# Side-chain choices for an antibody Fv against a type III secretion chaperone

The target, a type III secretion system chaperone from the TACK group: MRELLLEEVKSLLSEAGLSVAEHEDALVLIIEEEGKEVAVYMMADEEKRLVYVMASANPPITLGSATDLLKASWEIVDRGVPCKISLNEDIVLIEHDLDECHLSKESLLESIYFSVESMLYLMERLFRKP

The starting Fv: VH: QVQLQESGPGLVKPSETLSLTCTVSGFLVGYFRLHWVRQAPGKGLEWLGVIRLFGSTTYNTPFTSRLTISVDTSKNQFSLKLSSVTAADTAVYYCARSFFSPFDHWGQGTLVTVSS VL: EIVLTQSPDFQSVTPKEKVTITCRASQSVGSSFHWYQQKPDQSPKLLIKHGSTLESGIPSRFSGSGSGTDFTLTINSLEAEDAATYYCQQRYSSPATFGQGTKLEIK

Structure prediction before any mutation:
Amino acid sequence: MRELLLEEVKSLLSEAGLSVAEHEDALVLIIEEEGKEVAVYMMADEEKRLVYVMASANPPITLGSATDLLKASWEIVDRGVPCKISLNEDIVLIEHDLDECHLSKESLLESIYFSVESMLYLMERLFRKP
Amino acid sequence: QVQLQESGPGLVKPSETLSLTCTVSGFLVGYFRLHWVRQAPGKGLEWLGVIRLFGSTTYNTPFTSRLTISVDTSKNQFSLKLSSVTAADTAVYYCARSFFSPFDHWGQGTLVTVSS
Amino acid sequence: EIVLTQSPDFQSVTPKEKVTITCRASQSVGSSFHWYQQKPDQSPKLLIKHGSTLESGIPSRFSGSGSGTDFTLTINSLEAEDAATYYCQQRYSSPATFGQGTKLEIK
């Protein structure tokens, strides 16, 4: 009998002292850094045994210049941060996926941290002018 | 385990540049927000500045013209340079990292004395 | 810049008593508020994060409460090893700032 992957994620976050809200098929965590909020959504594909960690600005930011997003995506890759830019309709997200074999408290916290930091970087790059 | 360790000269002459290095282990320097904090003898904690994952820096206002924080990913180190020092810069200097906002790990601190 | 004002500056306390330290911010700091303990000749150590969350490895006699501008650190049964200086910190706005410190001594 296999436990639901999302329940395992919830258990790991509780072990780490992180309080999550449940909304439909997702766990939601709000992270505040330097007065900015990032919402982290965590969902699971129970058949593929994948966990999706998705960070959004709070309030969400929407697709603007595709060229700017591509450049920002390259900067994330160039730094070796294991996150990608994704879209939900026109809302910009940072995503990092974990398979079951690599899921642990440490890897989950690392995934959340890198997704949040990458989203904070996008917010600064896309909305801040020289 | 996560560890930070400051190193550098304990004595610096007035008007010269104070230069310190923080060597870290248990994490990669390029992946965390990294801070310098100082504490003058018998005084409180004073935040100096931060360097972020993607290289941006913010320095406390009195230091913006004199302070540089940089990272050397190949050595897993980050550093502080404070130019034109005076006796007022005598303090214990700490490096620290932040994780989800608070400073969760600090170095031991190193005393730097500015004296002729 | 956000100013943090601690009270008291100094307190001499008897073991097993309850100790309360307050910190007031000059403006709201959300949940970006933390408490540190610094023993003599040591670096600071994180005690309480985000106003009320106890850091791993910290004894349960320590607790934090408050939000916005008014925060409290409580030690519910003081131990001799708790003699230290306690600092509050905000990380909501740059520059990051600390309170002036509260020194606790054992009678």

Nothing was measured in a lab: every structure and every mutation's effect came from a prediction. Numbering runs sequentially along each chain, and antibody residues are marked VH or VL.

The site had two parts. Target residues I31 to G35 formed a strand and loop carrying three consecutive glutamates, E32, E33 and E34, and both antibody chains reached this stretch. VH also covered a mostly helical face that included target I76, R79, V81, Y113, F114, E117 and Y121. Each candidate was compared with the reference, meaning the best design up to that point, initially the starting Fv.

## VH loops on the helical face

Mutating L to A at position 53 of VH left the prediction about level. In CDR-H2, the leucine had rested against target Y113, F114 and E117. Alanine gave up that packing but kept the backbone hydrogen bond to target R79, while VH Y31 gained a hydrogen bond to the backbone of that same arginine. Either the packing contributed little here or the new bond offset its loss. The reference kept leucine.

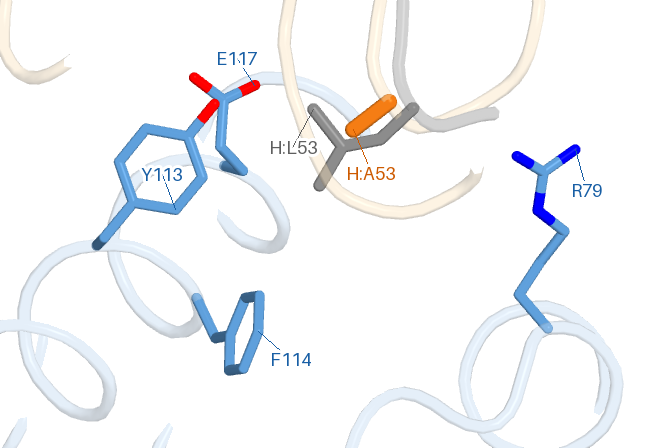
L to A at VH position 53, with the old side chain in gray, the new one in orange and target R79, Y113, F114 and E117 in blue. Only one of the repeated predictions is pictured each time, with dashes for its possible hydrogen bonds; the description keeps to bonds found in a majority of the models.

The candidate with Y to T at position 31 of VH came out behind in the prediction. This CDR-H1 tyrosine had touched target V81 and F114, whereas the shorter threonine reached only F114. Across the interface, VL S32 also lost its backbone hydrogen bond to target E32. These differences did not establish the cause of the decline.

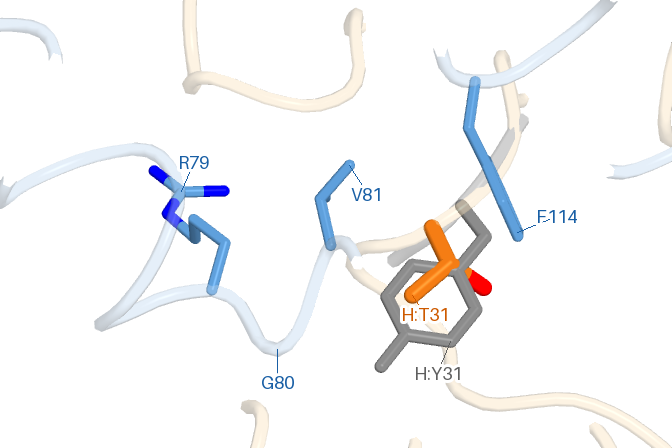
Y to T at VH position 31, beside target R79, G80, V81 and F114.

Changing F to M at position 54 of VH gave a poorer predicted binder. The CDR-H2 ring had sat among target I76, R79, V81, S118 and Y121. Methionine kept the backbone hydrogen bond to R79 and picked up target E75, but no longer met V81 or S118. Elsewhere, VH Y31 gained contact with target G80, and VL S32 lost its backbone bond to target E32. A flexible chain probably filled this hollow less well than a broad, rigid ring.

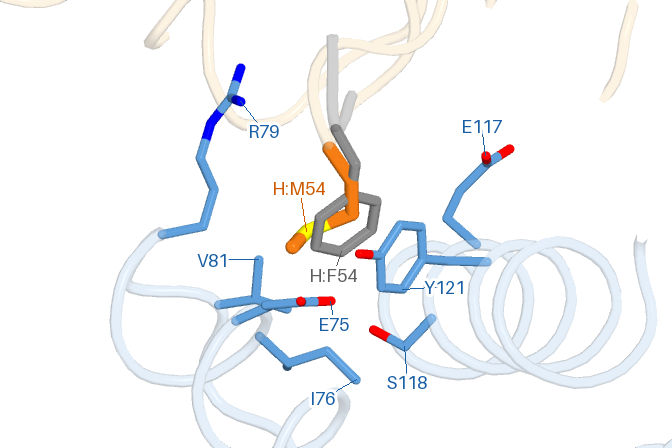
F to M at VH position 54, among target E75, I76, R79, V81, S118 and Y121.

## Around the glutamate stretch and the neighboring helices

For R to F at position 52 of VH, the result was a large predicted loss. The CDR-H2 arginine had formed a salt bridge with target E34, which an uncharged ring cannot do. That was a plausible cause, although the mutant could not be placed reliably on the target, so its contacts were unknown.

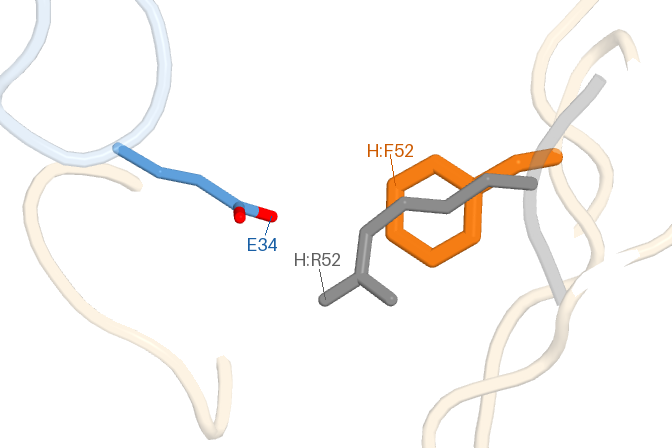
R to F at VH position 52, with target E34.

Mutating F to R at position 54 of VH was computed to be strongly unfavorable. No trustworthy binding arrangement emerged. Judging from the reference, arginine would have brought a positive charge close to target R79 and the nonpolar I76 and V81. Together with the methionine result, this suggested a preference for an uncharged aromatic side chain.

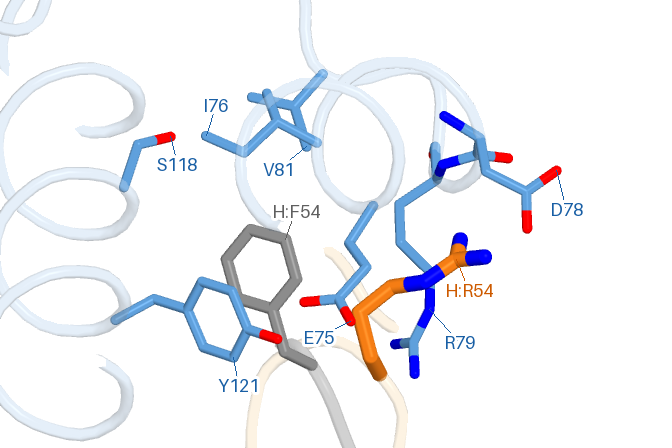
F to R at VH position 54, with the variant laid onto the earlier design's pose near target I76, D78, R79, V81 and Y121.

With R to K at position 33 of VH, the candidate fell far behind in the prediction. From CDR-H1, the arginine had made salt bridges to target E33, E34 and E117 and a backbone hydrogen bond to target Y113, linking both parts of the site. The lysine complex was too uncertain to interpret. Since lysine preserves the charge, arginine's longer reach or its broad, hydrogen-bonding guanidinium group may have mattered.

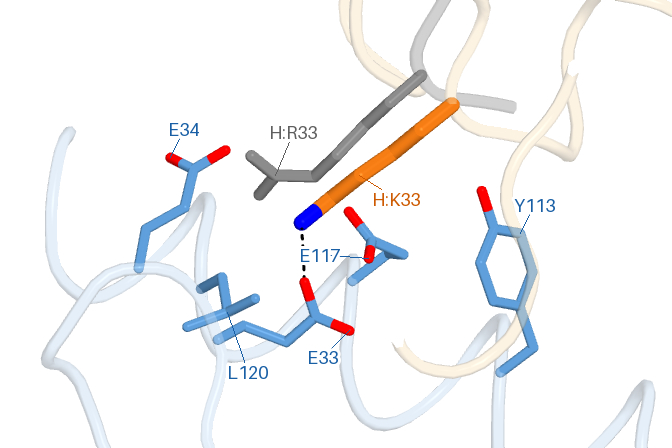
R to K at VH position 33, with target E33, E34, Y113, E117 and L120.

The mutation F to G at position 99 of VH produced a much poorer predicted binder. This CDR-H3 phenylalanine had leaned on target Y113, and the glycine version had no dependable placement. Glycine removes the aromatic contact and also loosens the backbone, so lost packing, a less ordered loop or both could have been responsible.

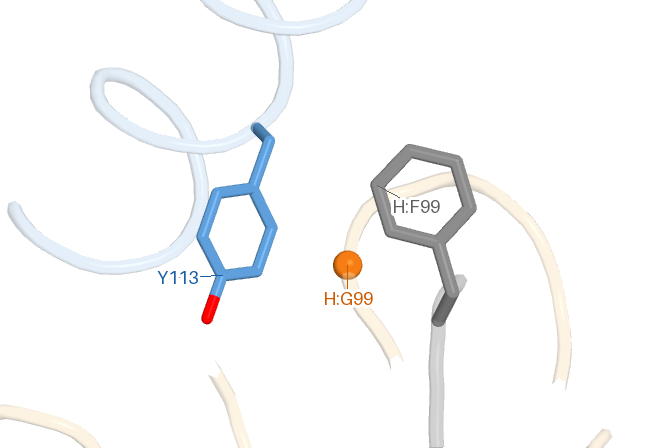
F to G at VH position 99, next to target Y113.

Changing Y to W at position 92 of VL brought a predicted loss. Both rings, in CDR-L3, lay against target E32 and G35, and both residues made a main-chain hydrogen bond with the G35 backbone. The larger ring found no new partner, and the unchanged contacts did not explain the result.

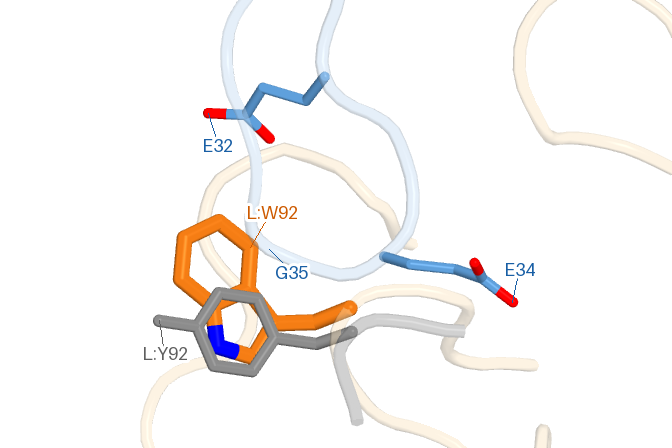
Y to W at VL position 92, beside target E32, E34 and G35.

## CDR-H1 and CDR-H3

The candidate with Y to D at position 31 of VH came out ahead in the prediction and became the reference. Aspartate kept the contact with target F114 and lost the one with V81, while VL S32 lost its backbone bond to target E32. Threonine had shown the same changes with the opposite outcome, so these contacts could not account for the gain. Simply shrinking the side chain was apparently not enough.

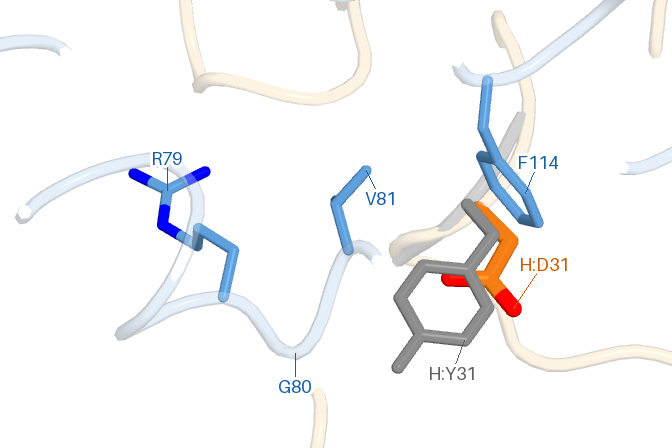
Y to D at VH position 31, beside target R79, G80, V81 and F114.

On that reference, S to Y at position 101 of VH was computed to be highly unfavorable. The CDR-H3 serine had only grazed target E33, and with tyrosine the complex could not be modelled with confidence. A likely reading was that a large ring had no room beside the target strand. A residue that makes little contact can still be tightly limited in size.

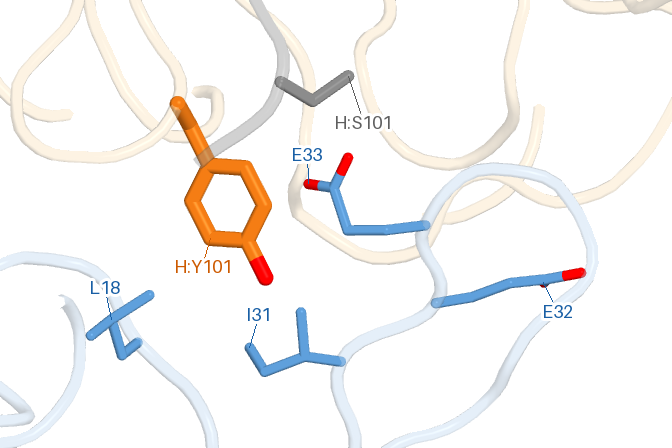
S to Y at VH position 101, with target L18, I31, E32 and E33.

Mutating G to R at position 30 of VH gave a large predicted gain. Glycine had made no consistent contact from this CDR-H1 position, whereas arginine reached the target loop and hydrogen bonded to the backbone of G80.

Its neighbors changed too. VH D31 traded target F114 for E110, despite the like charges. VH F32 exchanged packing against target Y113 for a backbone hydrogen bond to it, and VH R33 stopped packing against target E117 while keeping the salt bridge. The benefit may have come from the new anchor, the resettled loop or added positive charge near an acidic target. This candidate, carrying VH R30 and D31, became the reference.

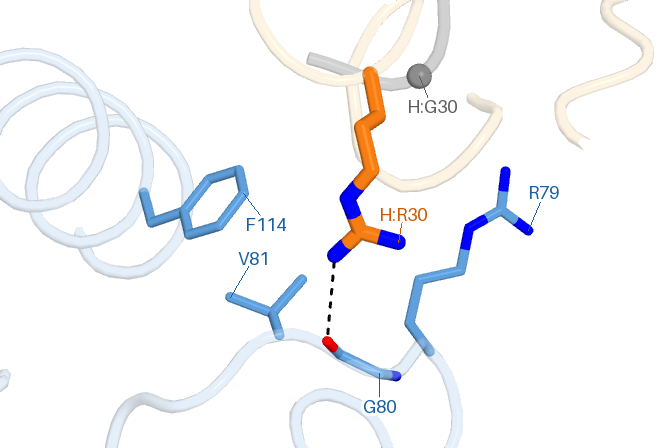
G to R at VH position 30, with the old binder laid onto the new pose near target R79, G80, V81 and F114.

## CDR-L3 and the VH contacts near target E34 and E117

For Y to R at position 92 of VL, the prediction was essentially unchanged. Arginine retained the packing and backbone bond at target G35 and formed a salt bridge with target E32, while VL R91 gained one with target E34. However, VL S31 and S32 both lost their backbone bonds to E32. The gains and losses seemed to cancel, and tyrosine stayed in the reference.

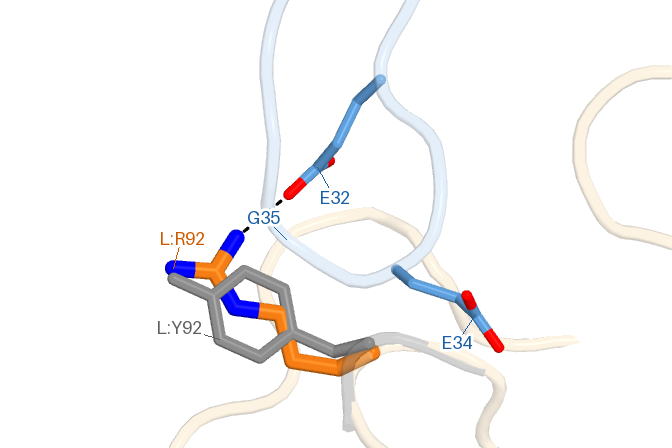
Y to R at VL position 92, beside target E32, E34 and G35.

Changing R to N at position 52 of VH made a far poorer predicted binder. The salt bridge to target E34 disappeared, and the short, neutral asparagine merely brushed target E124. VH R30 lost its bond to target G80, and VH D31 moved from target E110 back to F114. Extra packing by VH R33 and L53 evidently did not compensate. Both replacements tried here removed the positive charge, which pointed to the E34 salt bridge as important.

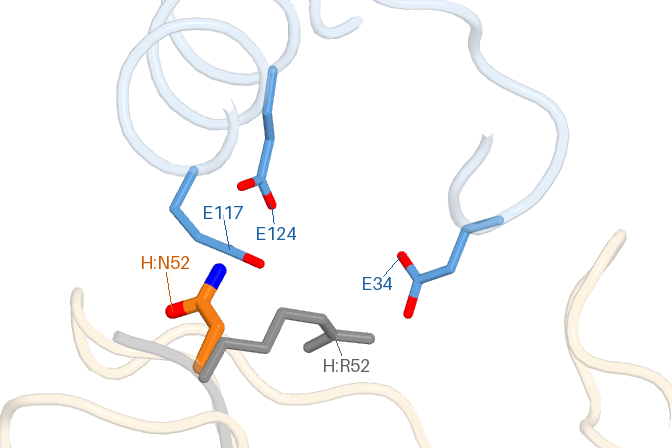
R to N at VH position 52, with target E34, E117 and E124.

The mutation R to K at position 33 of VH, now made alongside VH R30 and D31, led to a large predicted loss. This time the complex could be interpreted, and lysine kept the salt bridges to target E33, E34 and E117 and the backbone bond to Y113. Elsewhere, VH F100 lost contact with target V116, and VL S94 lost a hydrogen bond to target E34, although VL R91 gained a bridge to E34 and VH D31 touched target F114. These mixed changes hardly explained so large a drop, but in both backgrounds charge alone appeared insufficient.

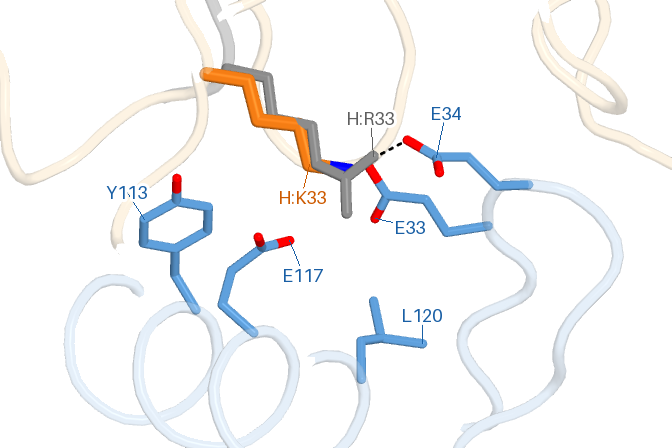
R to K at VH position 33, among target E33, E34, Y113, E117 and L120.

With L to M at position 53 of VH, the candidate came out behind in the prediction. Methionine kept target F114 and E117 and swapped V81 for Y113, but lost the backbone bond to target R79. CDR-H1 also shifted: VH R30 let go of target G80, and VH D31 left target E110 for Y113 and F114. Alanine had kept the R79 bond and been tolerated, albeit in an earlier reference, so backbone placement may have mattered more here than side-chain bulk.

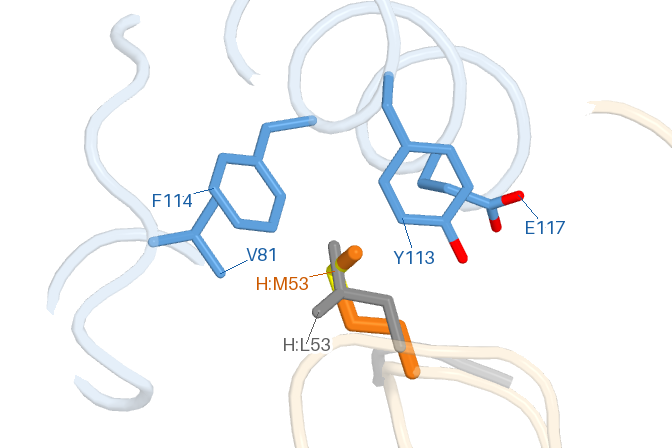
L to M at VH position 53, with target V81, Y113, F114 and E117.

Mutating R to E at position 91 of VL was computed to be strongly unfavorable. The CDR-L3 arginine had paired with target E33, while glutamate found no lasting partner, probably because the acidic stretch repelled it. The effects extended into VH, where R30 lost its bond to target G80 and D31 left target E110. New contacts, including VH T58 with target E34 and VH F99 with target E110, suggested that the Fv had shifted.

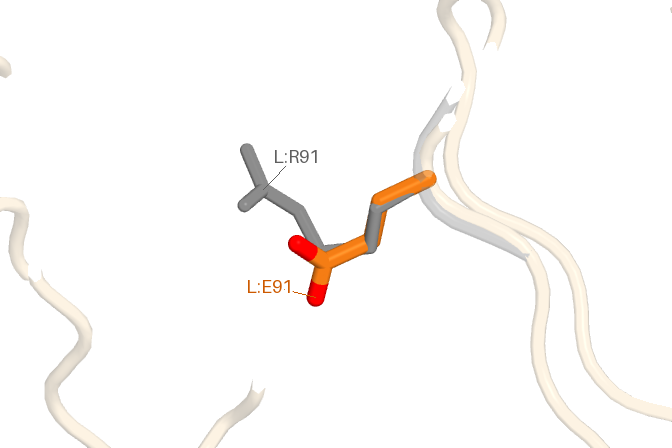
R to E at VL position 91, with the old binder laid onto the new pose and no target residue close enough to be drawn.

## The whole interface

The best design carried two VH mutations, Y to D at position 31 and G to R at position 30. It came out far ahead of the starting Fv in the prediction, with a confidently modelled interface.

Its sequence: VH: QVQLQESGPGLVKPSETLSLTCTVSGFLVRDFRLHWVRQAPGKGLEWLGVIRLFGSTTYNTPFTSRLTISVDTSKNQFSLKLSSVTAADTAVYYCARSFFSPFDHWGQGTLVTVSS VL: EIVLTQSPDFQSVTPKEKVTITCRASQSVGSSFHWYQQKPDQSPKLLIKHGSTLESGIPSRFSGSGSGTDFTLTINSLEAEDAATYYCQQRYSSPATFGQGTKLEIK

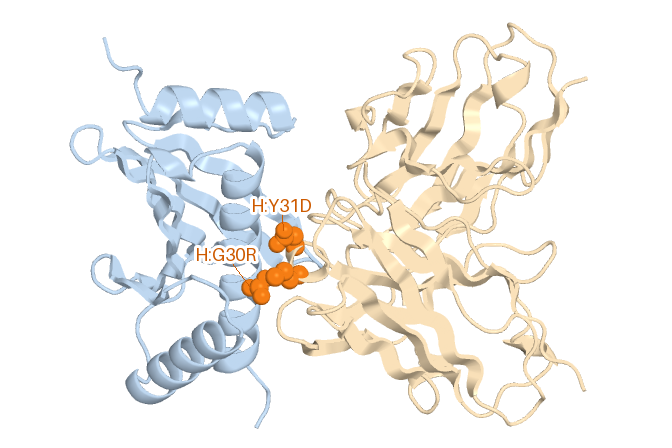
The whole final complex, with the target in pale blue, the Fv in pale orange and the side chains that differ from the start as orange spheres.

The predictions favored arginines facing the target's glutamates: VH R33 at E33, E34 and E117, VH R52 at E34, and VL R91 at E33. They also favored aromatic rings against the helices, with VH F54 among target I76, V81 and Y121, and VH F99 on target Y113. VH F100 added nonpolar packing, and VL S31 and S32 hydrogen bonded to target E32, but none of these was varied.

In CDR-H1, the preferred residues were arginine at VH 30, reaching the target G80 backbone, and aspartate at VH 31, for reasons the contacts left open. There was some freedom at VH 53, which accepted alanine but did worse with methionine, and at VL 92, which accepted arginine but did worse with tryptophan.

The predictions argued most strongly against a neutral residue at VH 52, an acid at VL 91, lysine at VH 33, arginine at VH 54, glycine at VH 99 and a bulky ring in place of the small serine at VH 101.